The surface that the binder covers spans helices, strands and connecting loops of the target, a NIPSNAP domain-containing protein from Actinomycetes. The binder is an antibody Fv. All structures and effects on binding here are computed estimates, untested by experiment.

Target sequence: MHVRVTRYRLLPGTTEKAMALVKEHWIPMIRDAEGFRGFELMVSETDELIGILRFQTGDQGLAALEQSREWVFHHFGDLLAQPSEVLMGTIELEAWPTKGPTGS

Starting design: VH: EVQLVESGGGLVQPDGSLRLSCAVSGYTGGLNVWWNWIRQAPGKGLEWVASVDYDGTKNYNPSVKGRITISRDDSKNTFYLQMNSLRAEDTAVYYCARTLLVEGLTGMDVWGQGTLVTVSS VL: DIQLTQSPSSLSASVGDRVTITCRASQSISEYGINYLNWYQQKPGKAPKLLIYAASTLRSGVPSRFSGSGSGTDFTLTISSLQPEDFATYYCQQDYSDLWTFGQGTKVEIK

Here is the predicted structure of the unmutated complex.
């Protein structure tokens, strides 16, 4: 599982516009990418936008970065207050509850 | 939508001075921007002259260092190129241009129309 | 100081031809999988226009017949099927160092 975490520091008052762009344009686009495994978008308590993007393999994650670069520039380029930050890596450990909603 | 318009070009004597302006419209105030000056001598290629980034750090082409100063006035959404001790080889069309830092530098994605500077012989 | 050398300096081609322009850097301009090379088109009397950044990423609004590739020191701009409006001069430019440089340009003439 390859994960890309991107932190966007937005101009004041732009979070709702950014969320709408993600919902209406980004998610439909990235959902069709090969190896797509999930996407979560967090709005931090300091009004930062943090995307968490999961792919089956590292190569698929790198390909998605290239695919998304122009989308981010086109839609977010003028909404950023500061440069975005990107972290990428592989999930090596995970832990979940021993009893799920449907487990027994 | 960001637009850039240069002004202040014209004819100037050797060893003279000239100040170019780049007026910026549609700029949102983000701290992810680089403002650039690029020039093109008649019949020649493009040459980067100077840049100033969002925190005020300035970079100059060594060929113009000491004679040319880039500056910005955030209250007027304008940045400038002060050119001193002008020489014949400074004759060129001067463009202002923008670069963003997003998930990397975007290249110069917005350019002005250019303003001609002519240093008479 | 990073020099960029384009090849060829000029070329003449027919509409529909595949055109390839190369840009060679005097040292690597790639780091951690990122390529610090941009391509511009300039038509006579006009400002340059960004076509491609990060070596291979096509700017929105640029026709898909344009593509970029390469890494390290060797980069290529390709026009898959040349059109009459592609008559222009093409420049590569690096933004790896804090002293940005352009290639000398490649003039493309439609035969």
């Amino acid at each position: 599982m390859h994960v890309r975490v991107t932190r966007y520091r937005l101009l004041p008052g732009t979070t709702e516009k950014a969320m709408a762009l993600v919902k209406e344009h980004w998610i439909p686009m990235i959902r069709d990418a090969e190896g797509f495994r999930g996407f979560e978008l967090m709005v931090s308590e300091t009004d930062e936008l943090i995307g968490i993007l999961r792919f089956q393999t590292g190569d698929q994650g790198l390909a998605a970065l290239e695919q998304s670069r122009e989308w981010v520039f086109h839609h977010f380029g003028d909404l950023l207050a500061q440069p975005s930050e990107v972290l990428m890596g592989t999930i090596e450990l995970e832990a979940w509850p021993t009893k799920g909603p449907t487990g027994s | 939508e960001v637009q850039l318009v240069e002004s202040g070009g014209g004819l100037v004597q050797p060893d003279g001075s000239l100040r170019l302006s780049c007026a910026v419209s549609g700029y949102t105030g983000g701290l992810n921007v680089w403002w650039n000056w690029i020039r093109q001598a008649p019949g020649k290629g493009l040459e980067w002259v100077a840049s100033v980034d969002y925190d005020g750090t300035k970079n100059y082409n060594p060929s113009v260092k000491g004679r040319i100063t880039i500056s910005r006035d955030d209250s007027k959404n304008t940045f400038y190129l002060q050119m001193n001790s002008l020489r014949a080889e400074d004759t060129a069309v001067y463009y202002c241009a923008r670069t963003l830092l997003v998930e990397g530098l975007t290249g110069m994605d917005v350019w002005g129309q250019g303003t001609l500077v002519t240093v008479s012989s | 100081d990073i020099q960029l050398t384009q090849s060829p300096s000029s070329l003449s081609a027919s509409v529909g031809d595949r055109v390839t322009i190369t840009c060679r850097a005097s040292q690597s301009i790639s780091e951690y999988g990122i390529n610090y090379l941009n391509w511009y088109q300039q038509k006579p009397g006009k400002a340059p226009k960004l076509l491609i950044y990060a070596a291979s990423t096509l700017r929105s609004g640029v026709p898909s017949r344009f593509s970029g590739s390469g890494s390290g020191t060797d980069f290529t701009l390709t026009i898959s099927s040349l059109q009459p409006e592609d008559f222009a001069t093409y420049y590569c430019q690096q933004d790896y160092s804090d002293l940005w440089t352009f290639g000398q340009g490649t003039k493309v003439e439609i035969k």

Numbering runs sequentially along each chain. Binder residues are marked VH or VL, and unmarked residues belong to the target. Each candidate is built from and compared with the reference, the best design so far.

Problem: If we introduce L to K at VH position 31, with VL mutations Y to D at 53, S to G at 56 and L to F at 58, does predicted binding go down?

Solution: Yes, it drops. Neither the start nor this candidate has a reliable placement on the target, so contacts cannot explain the effect of these CDR-H1, framework and CDR-L2 changes.

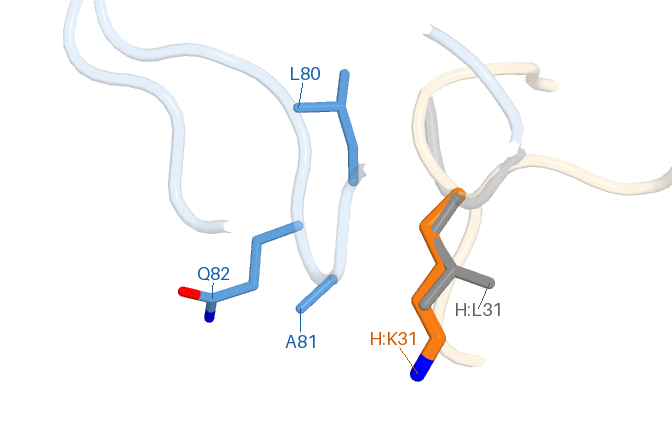
VH L to K at 31 near L80, A81 and Q82, with the old binder overlaid on the new pose (old side chain gray, new orange, target blue). The close-ups each come from a single predicted structure, whose polar contacts are dashed; the description keeps to bonds found in a majority of the models.

Problem: Predict how VL mutations S to M at position 56, R to S at 59 and S to N at 60 affect complex formation.

Solution: It is predicted to be disfavoured. CDR-L2 loses a positive charge, and the binder's placement remains uncertain.

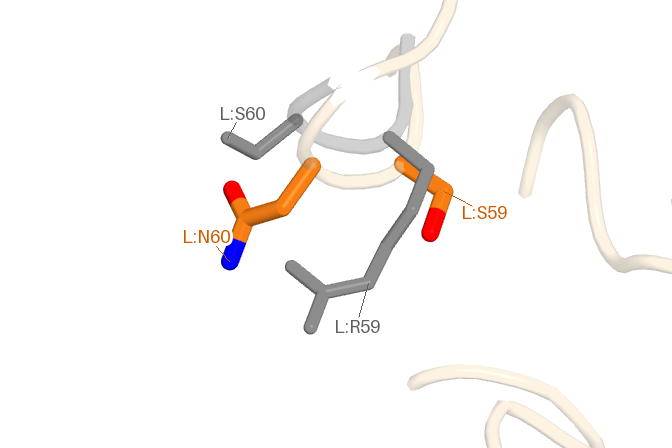
VL R to S at 59 and S to N at 60, old binder overlaid on the new pose, with no target residue close enough to draw.

Problem: Consider VH mutations T to Y at position 28, L to H at 100 and T to K at 106. Worth it?

Solution: Probably not; binding is predicted to fall. An aromatic ring in CDR-H1 and a more polar CDR-H3 yield no dependable interface.

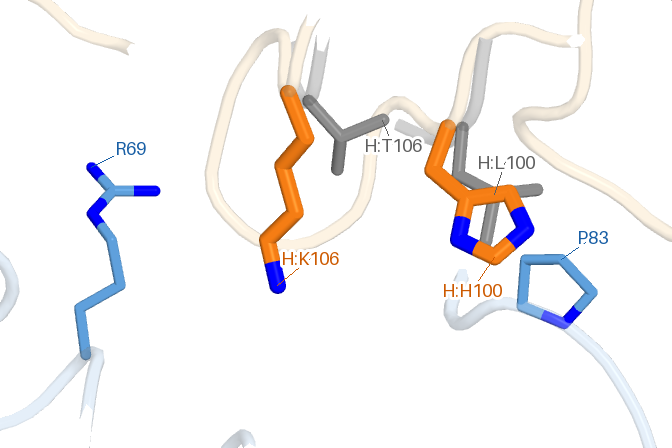
VH L to H at 100 and T to K at 106 near R69 and P83, old binder overlaid on the new pose.

Problem: Is binding enhanced by VH mutations T to I at position 28, G to R at 30 and L to V at 100?

Solution: No, it is predicted to diminish. CDR-H1 trades a flexible glycine for a bulky charge, but the docking is too uncertain to assign a cause.

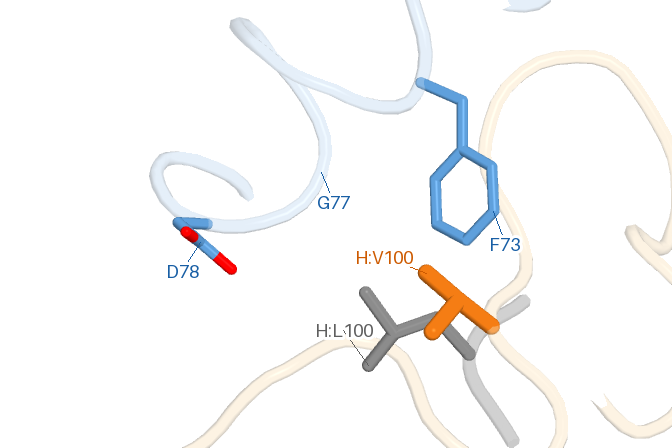
VH L to V at 100 near F73, G77 and D78.

Problem: Would L to I at VH position 31 and D to R at VH position 109 improve on the reference?

Solution: No, the prediction is a step backward. Reshaping a CDR-H1 hydrophobe and reversing a CDR-H3 charge leave the placement unresolved. The start remains the reference.

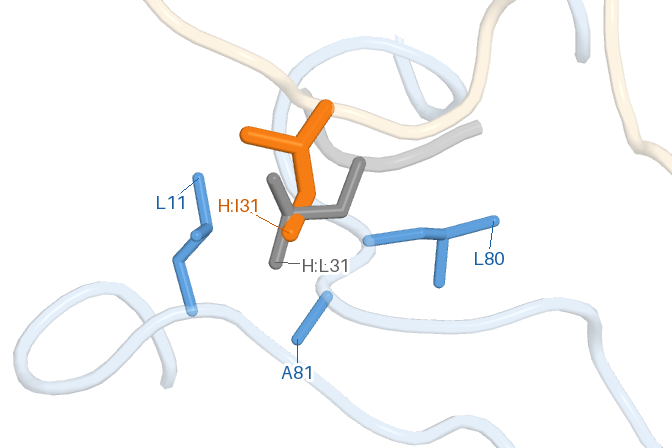
VH L to I at 31 near L11, L80 and A81, old binder overlaid on the new pose.

Problem: True or false: Y to R at VH position 27, L to E at VH position 31 and G to Y at VL position 33 would boost affinity.

Solution: True, predicted affinity goes up, and a defined interface appears. In CDR-H1, VH R27 rests against L11, while VH E31 touches Q82 and forms a backbone-to-backbone hydrogen bond with A81. In CDR-L1, VL Y33 meets L62, offering a nonpolar face that glycine lacks. The three share the credit and enter the reference.

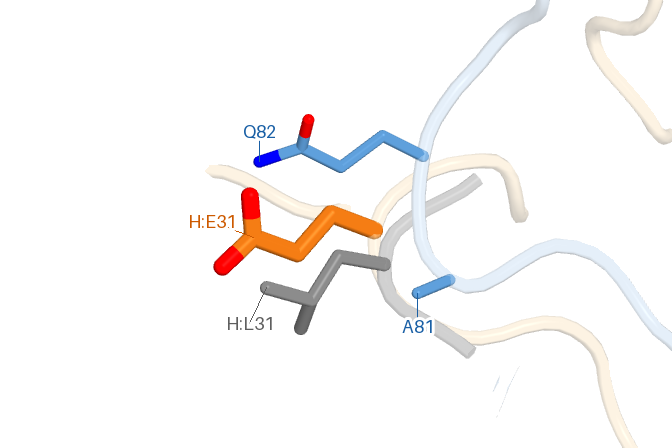
VH L to E at 31 near A81 and Q82.

Problem: If we introduce VH mutations E to D at position 103, G to E at 104 and M to T at 108, plus I to V at VL position 29, does predicted binding go down?

Solution: No, it goes up. In CDR-H3, VH D103 retains the glutamate's R4 salt bridge and V86 contact and adds hydrogen bonds to Y8 and S84, while VH V102 loses its bonds to S84. The shorter acid may fit these strands better. VH E104 newly reaches V86, and the other two positions make no lasting contact. All four mutations carry forward, their separate effects unknown.

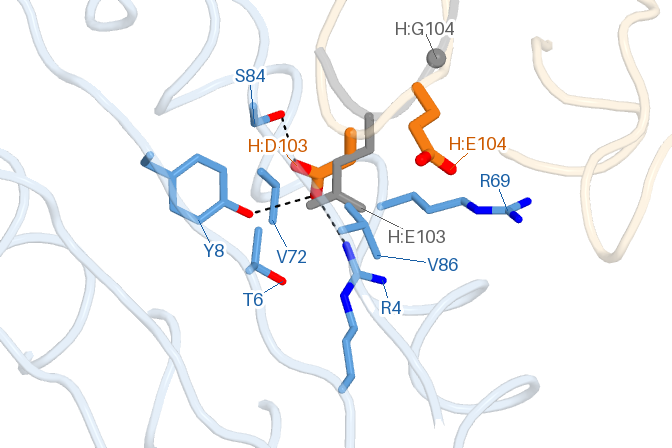
VH E to D at 103 and G to E at 104 near R4, Y8, S84 and V86.

Problem: Predict how L to V at VH position 105 affects complex formation.

Solution: It is predicted to be favoured. Both side chains lie against helical R69, but with valine, VL Y53 and VL A54 reach that arginine too. The smaller residue plausibly lets VL settle closer. This candidate becomes the reference.

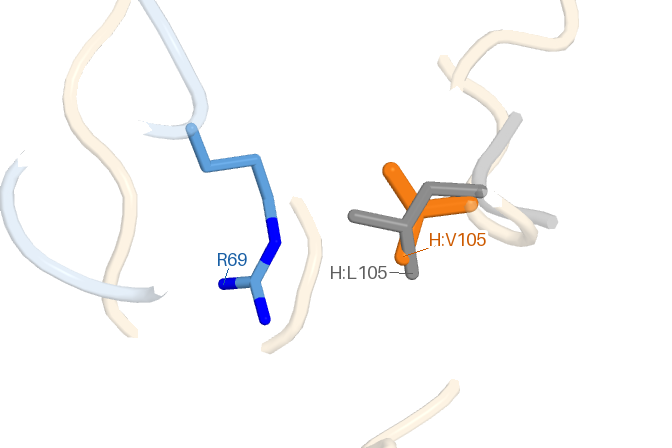
VH L to V at 105 beside R69.

Problem: Consider G to D at VH position 30, T to I at VH position 106 and Y to R at VL position 53. Worth it?

Solution: Probably not; binding is predicted to fall sharply. VH D30 touches A81 but loses glycine's backbone hydrogen bond with L80. VL R53 forms a salt bridge with E70 yet gives up tyrosine's contact with R69, whose charge may repel it. VH position 106 only grazes F73 either way.

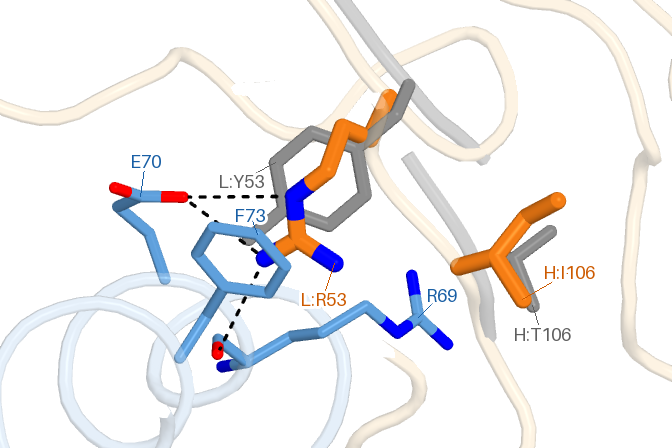
VL Y to R at 53 and VH T to I at 106 near R69, E70 and F73.

Problem: Is binding enhanced by VH mutations N to L at position 32 and D to E at 109, with VL mutations Y to I at 33 and Y to R at 53?

Solution: No, it is predicted to diminish greatly, and the binder no longer docks reliably. In the reference, VH N32 hydrogen bonds to the G77 backbone, which a leucine side chain cannot do. VH D109 touches F73, VL Y33 covers L62 and M88, and VL Y53 spans R69, E70 and F73. Any of these changes could be responsible.

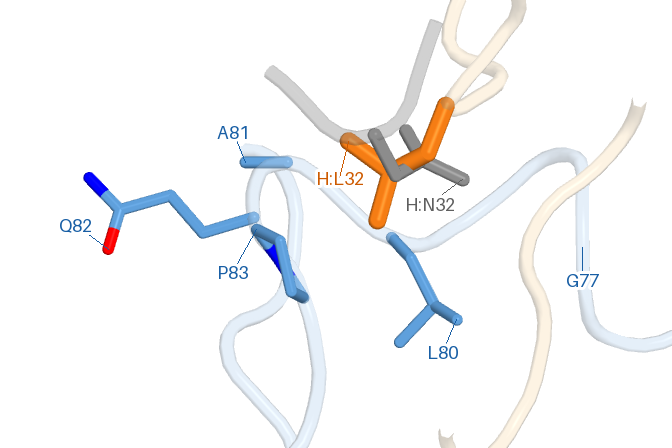
VH N to L at 32 near G77, L80 and P83.

Problem: Would VH mutations N to Y at position 32 and R to M at 98, with Y to F at VL position 33, improve on the reference?

Solution: No, a large step backward is predicted, with no trustworthy placement. Neutral methionine cannot replace the salt bridge from VH R98 to D78, and tyrosine may be too bulky for the site of VH N32. VL position 33 loses only a hydroxyl, though its share is unknown.

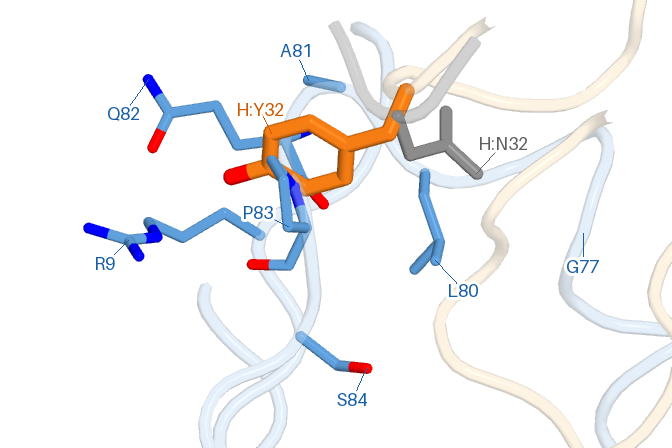
VH N to Y at 32 near G77, L80 and P83, with the candidate overlaid on the earlier pose.

Problem: True or false: T to S at VH position 106 and Y to F at VL position 53 would boost affinity.

Solution: False; predicted affinity stays about level, and the reference stands. VL F53 loses the hydrogen bond to E70 but still lies across R69, E70 and F73, suggesting that the ring matters more than the hydroxyl. VH S106, like threonine, just brushes F73.

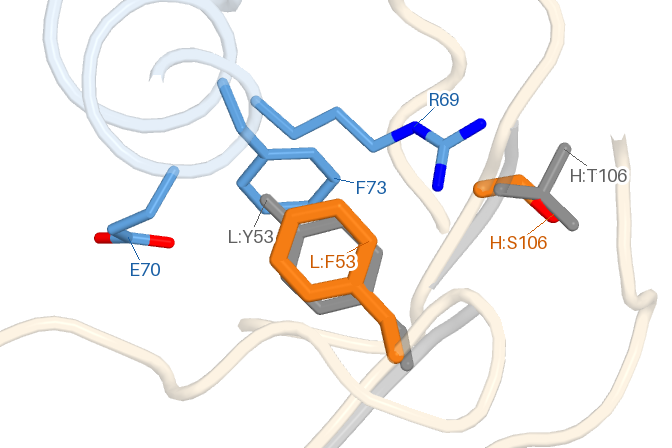
VL Y to F at 53 and VH T to S at 106 near R69, E70 and F73.

Problem: If we introduce VH mutations D to K at position 53 and L to M at 100, does predicted binding go down?

Solution: No, it goes up, and both are kept. VH position 53, in CDR-H2, makes no stable contact before or after, and VH M100 meets F73 and G77 as leucine does. Flexible methionine may fit more snugly, but the contacts do not explain the gain.

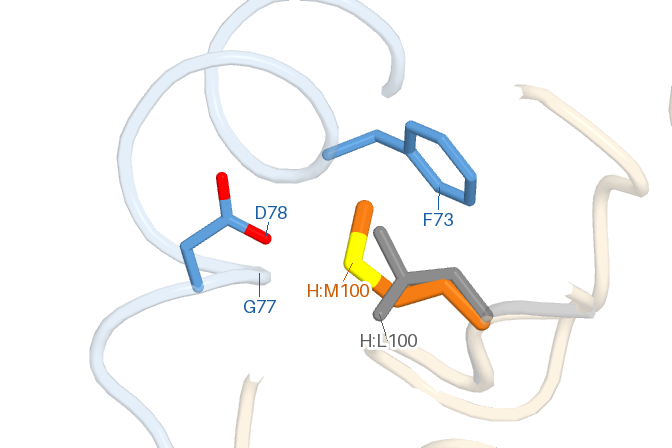
VH L to M at 100 near F73, G77 and D78.

Problem: Predict how VH mutations G to S at position 30 and N to D at 32 affect complex formation.

Solution: It is predicted to be strongly disfavoured. VH S30 bonds to the L80 backbone through its side chain, replacing glycine's backbone bond. VH D32 still touches L80 and P83 but loses the G77 bond, probably because aspartate lacks asparagine's hydrogen bond donor.

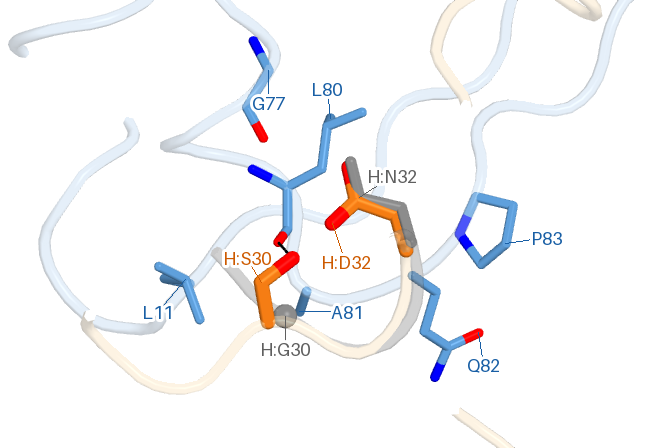
VH N to D at 32 and G to S at 30 near G77, L80 and P83.

Problem: Consider M to H at VH position 100. Worth it?

Solution: Probably not; binding is predicted to fall. Histidine keeps the F73 and G77 contacts and adds hydrogen bonds to D78 and the G77 backbone, while VL S60 loses touch with H74. The new bonds may not repay the cost of burying a polar ring.

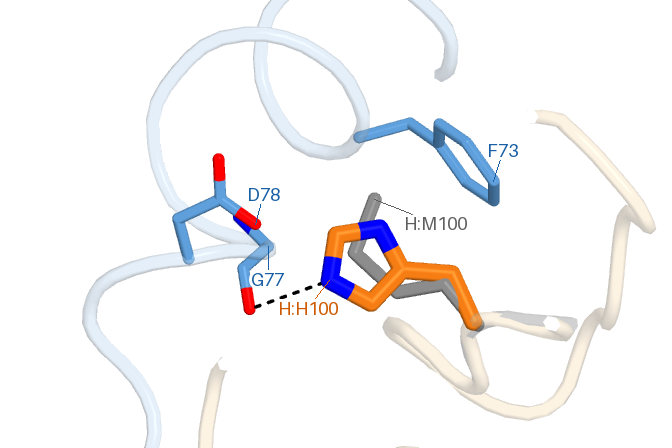
VH M to H at 100 near F73, G77 and D78.

Problem: Is binding enhanced by VH mutations N to I at position 32 and D to M at 109, with A to D at VL position 54?

Solution: No, it is predicted to diminish greatly. VH I32 lies along L80 to P83 but loses the G77 bond, and the bond from VH G30 to L80 disappears too. VH M109 still touches F73, and VL D54 gains a salt bridge with R69, which apparently cannot offset the losses.

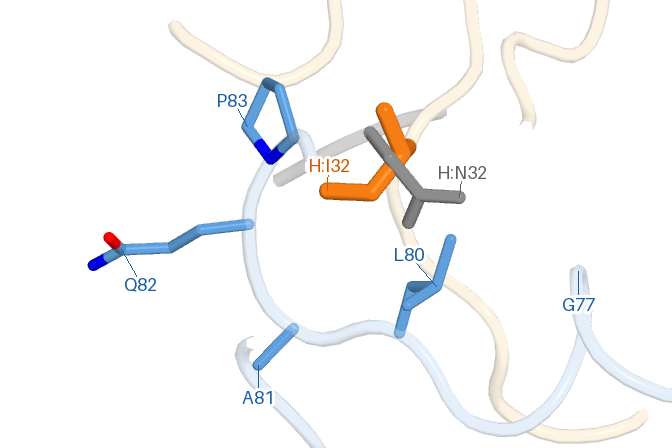
VH N to I at 32 near G77 and L80 to P83.

Problem: Would VH mutations E to Q at position 31 and N to R at 32, with VL mutations Y to Q at 33 and S to D at 56, improve on the reference?

Solution: No, the prediction is far poorer, and the placement becomes uncertain. Both VH changes alter the segment holding G77 to P83. Polar glutamine seems ill suited to L62, L65 and M88, which VL Y33 covers, while VL S56 only skims E66. No single cause can be isolated.

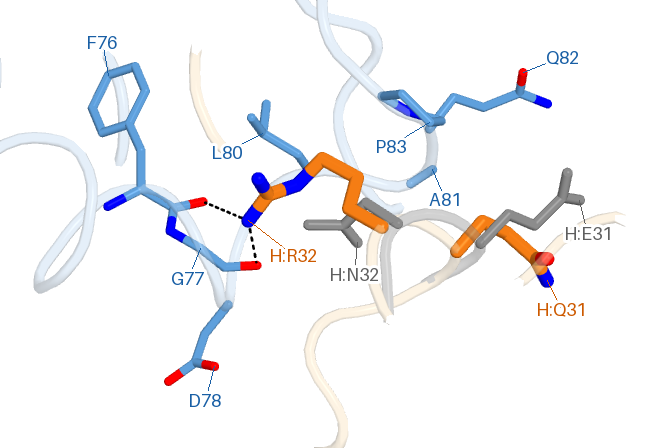
VH N to R at 32 and E to Q at 31 near G77, L80, A81 and Q82.

The best design is the candidate that adds VH K53 and VH M100. It also carries VH R27, E31, D103, E104, V105 and T108, and VL V29 and Y33, and is predicted to bind far better than the start.

Final design: VH: EVQLVESGGGLVQPDGSLRLSCAVSGRTGGENVWWNWIRQAPGKGLEWVASVKYDGTKNYNPSVKGRITISRDDSKNTFYLQMNSLRAEDTAVYYCARTMLVDEVTGTDVWGQGTLVTVSS VL: DIQLTQSPSSLSASVGDRVTITCRASQSVSEYYINYLNWYQQKPGKAPKLLIYAASTLRSGVPSRFSGSGSGTDFTLTISSLQPEDFATYYCQQDYSDLWTFGQGTKVEIK

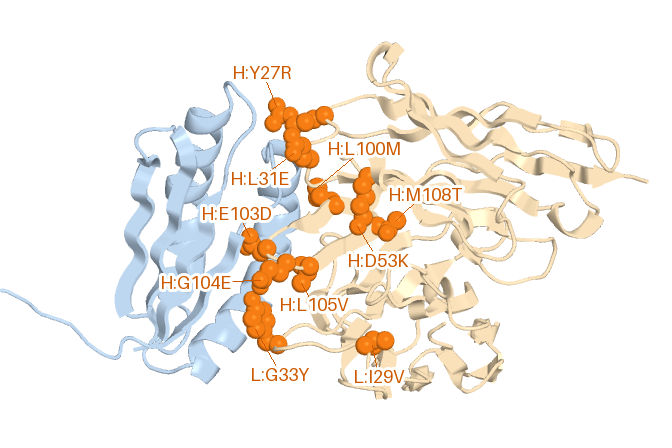
The final complex, target pale blue and binder pale orange, with side chains that differ from the start as orange spheres.

Along the target's G77 to P83 stretch, the predictions favour backbone hydrogen bonds from VH G30, E31 and N32, and a positive VH R98 opposite D78. Around F73 they favour nonpolar VH M100 and V102, and beside R69 a compact VH V105. A short acid at VH 103 suits Y8 and S84, and tyrosine at VL 33 suits the L62, L65 and M88 patch. An aromatic ring at VL 53 lies across R69 and F73, with VL R59 and S60 engaging E70.

The predictions argue against histidine at VH 100, and against replacing VH G30 or N32 or putting arginine at VL 53, although those last changes are tried only in combination. An added salt bridge or hydrogen bond is not enough to expect tighter binding if the existing fit suffers.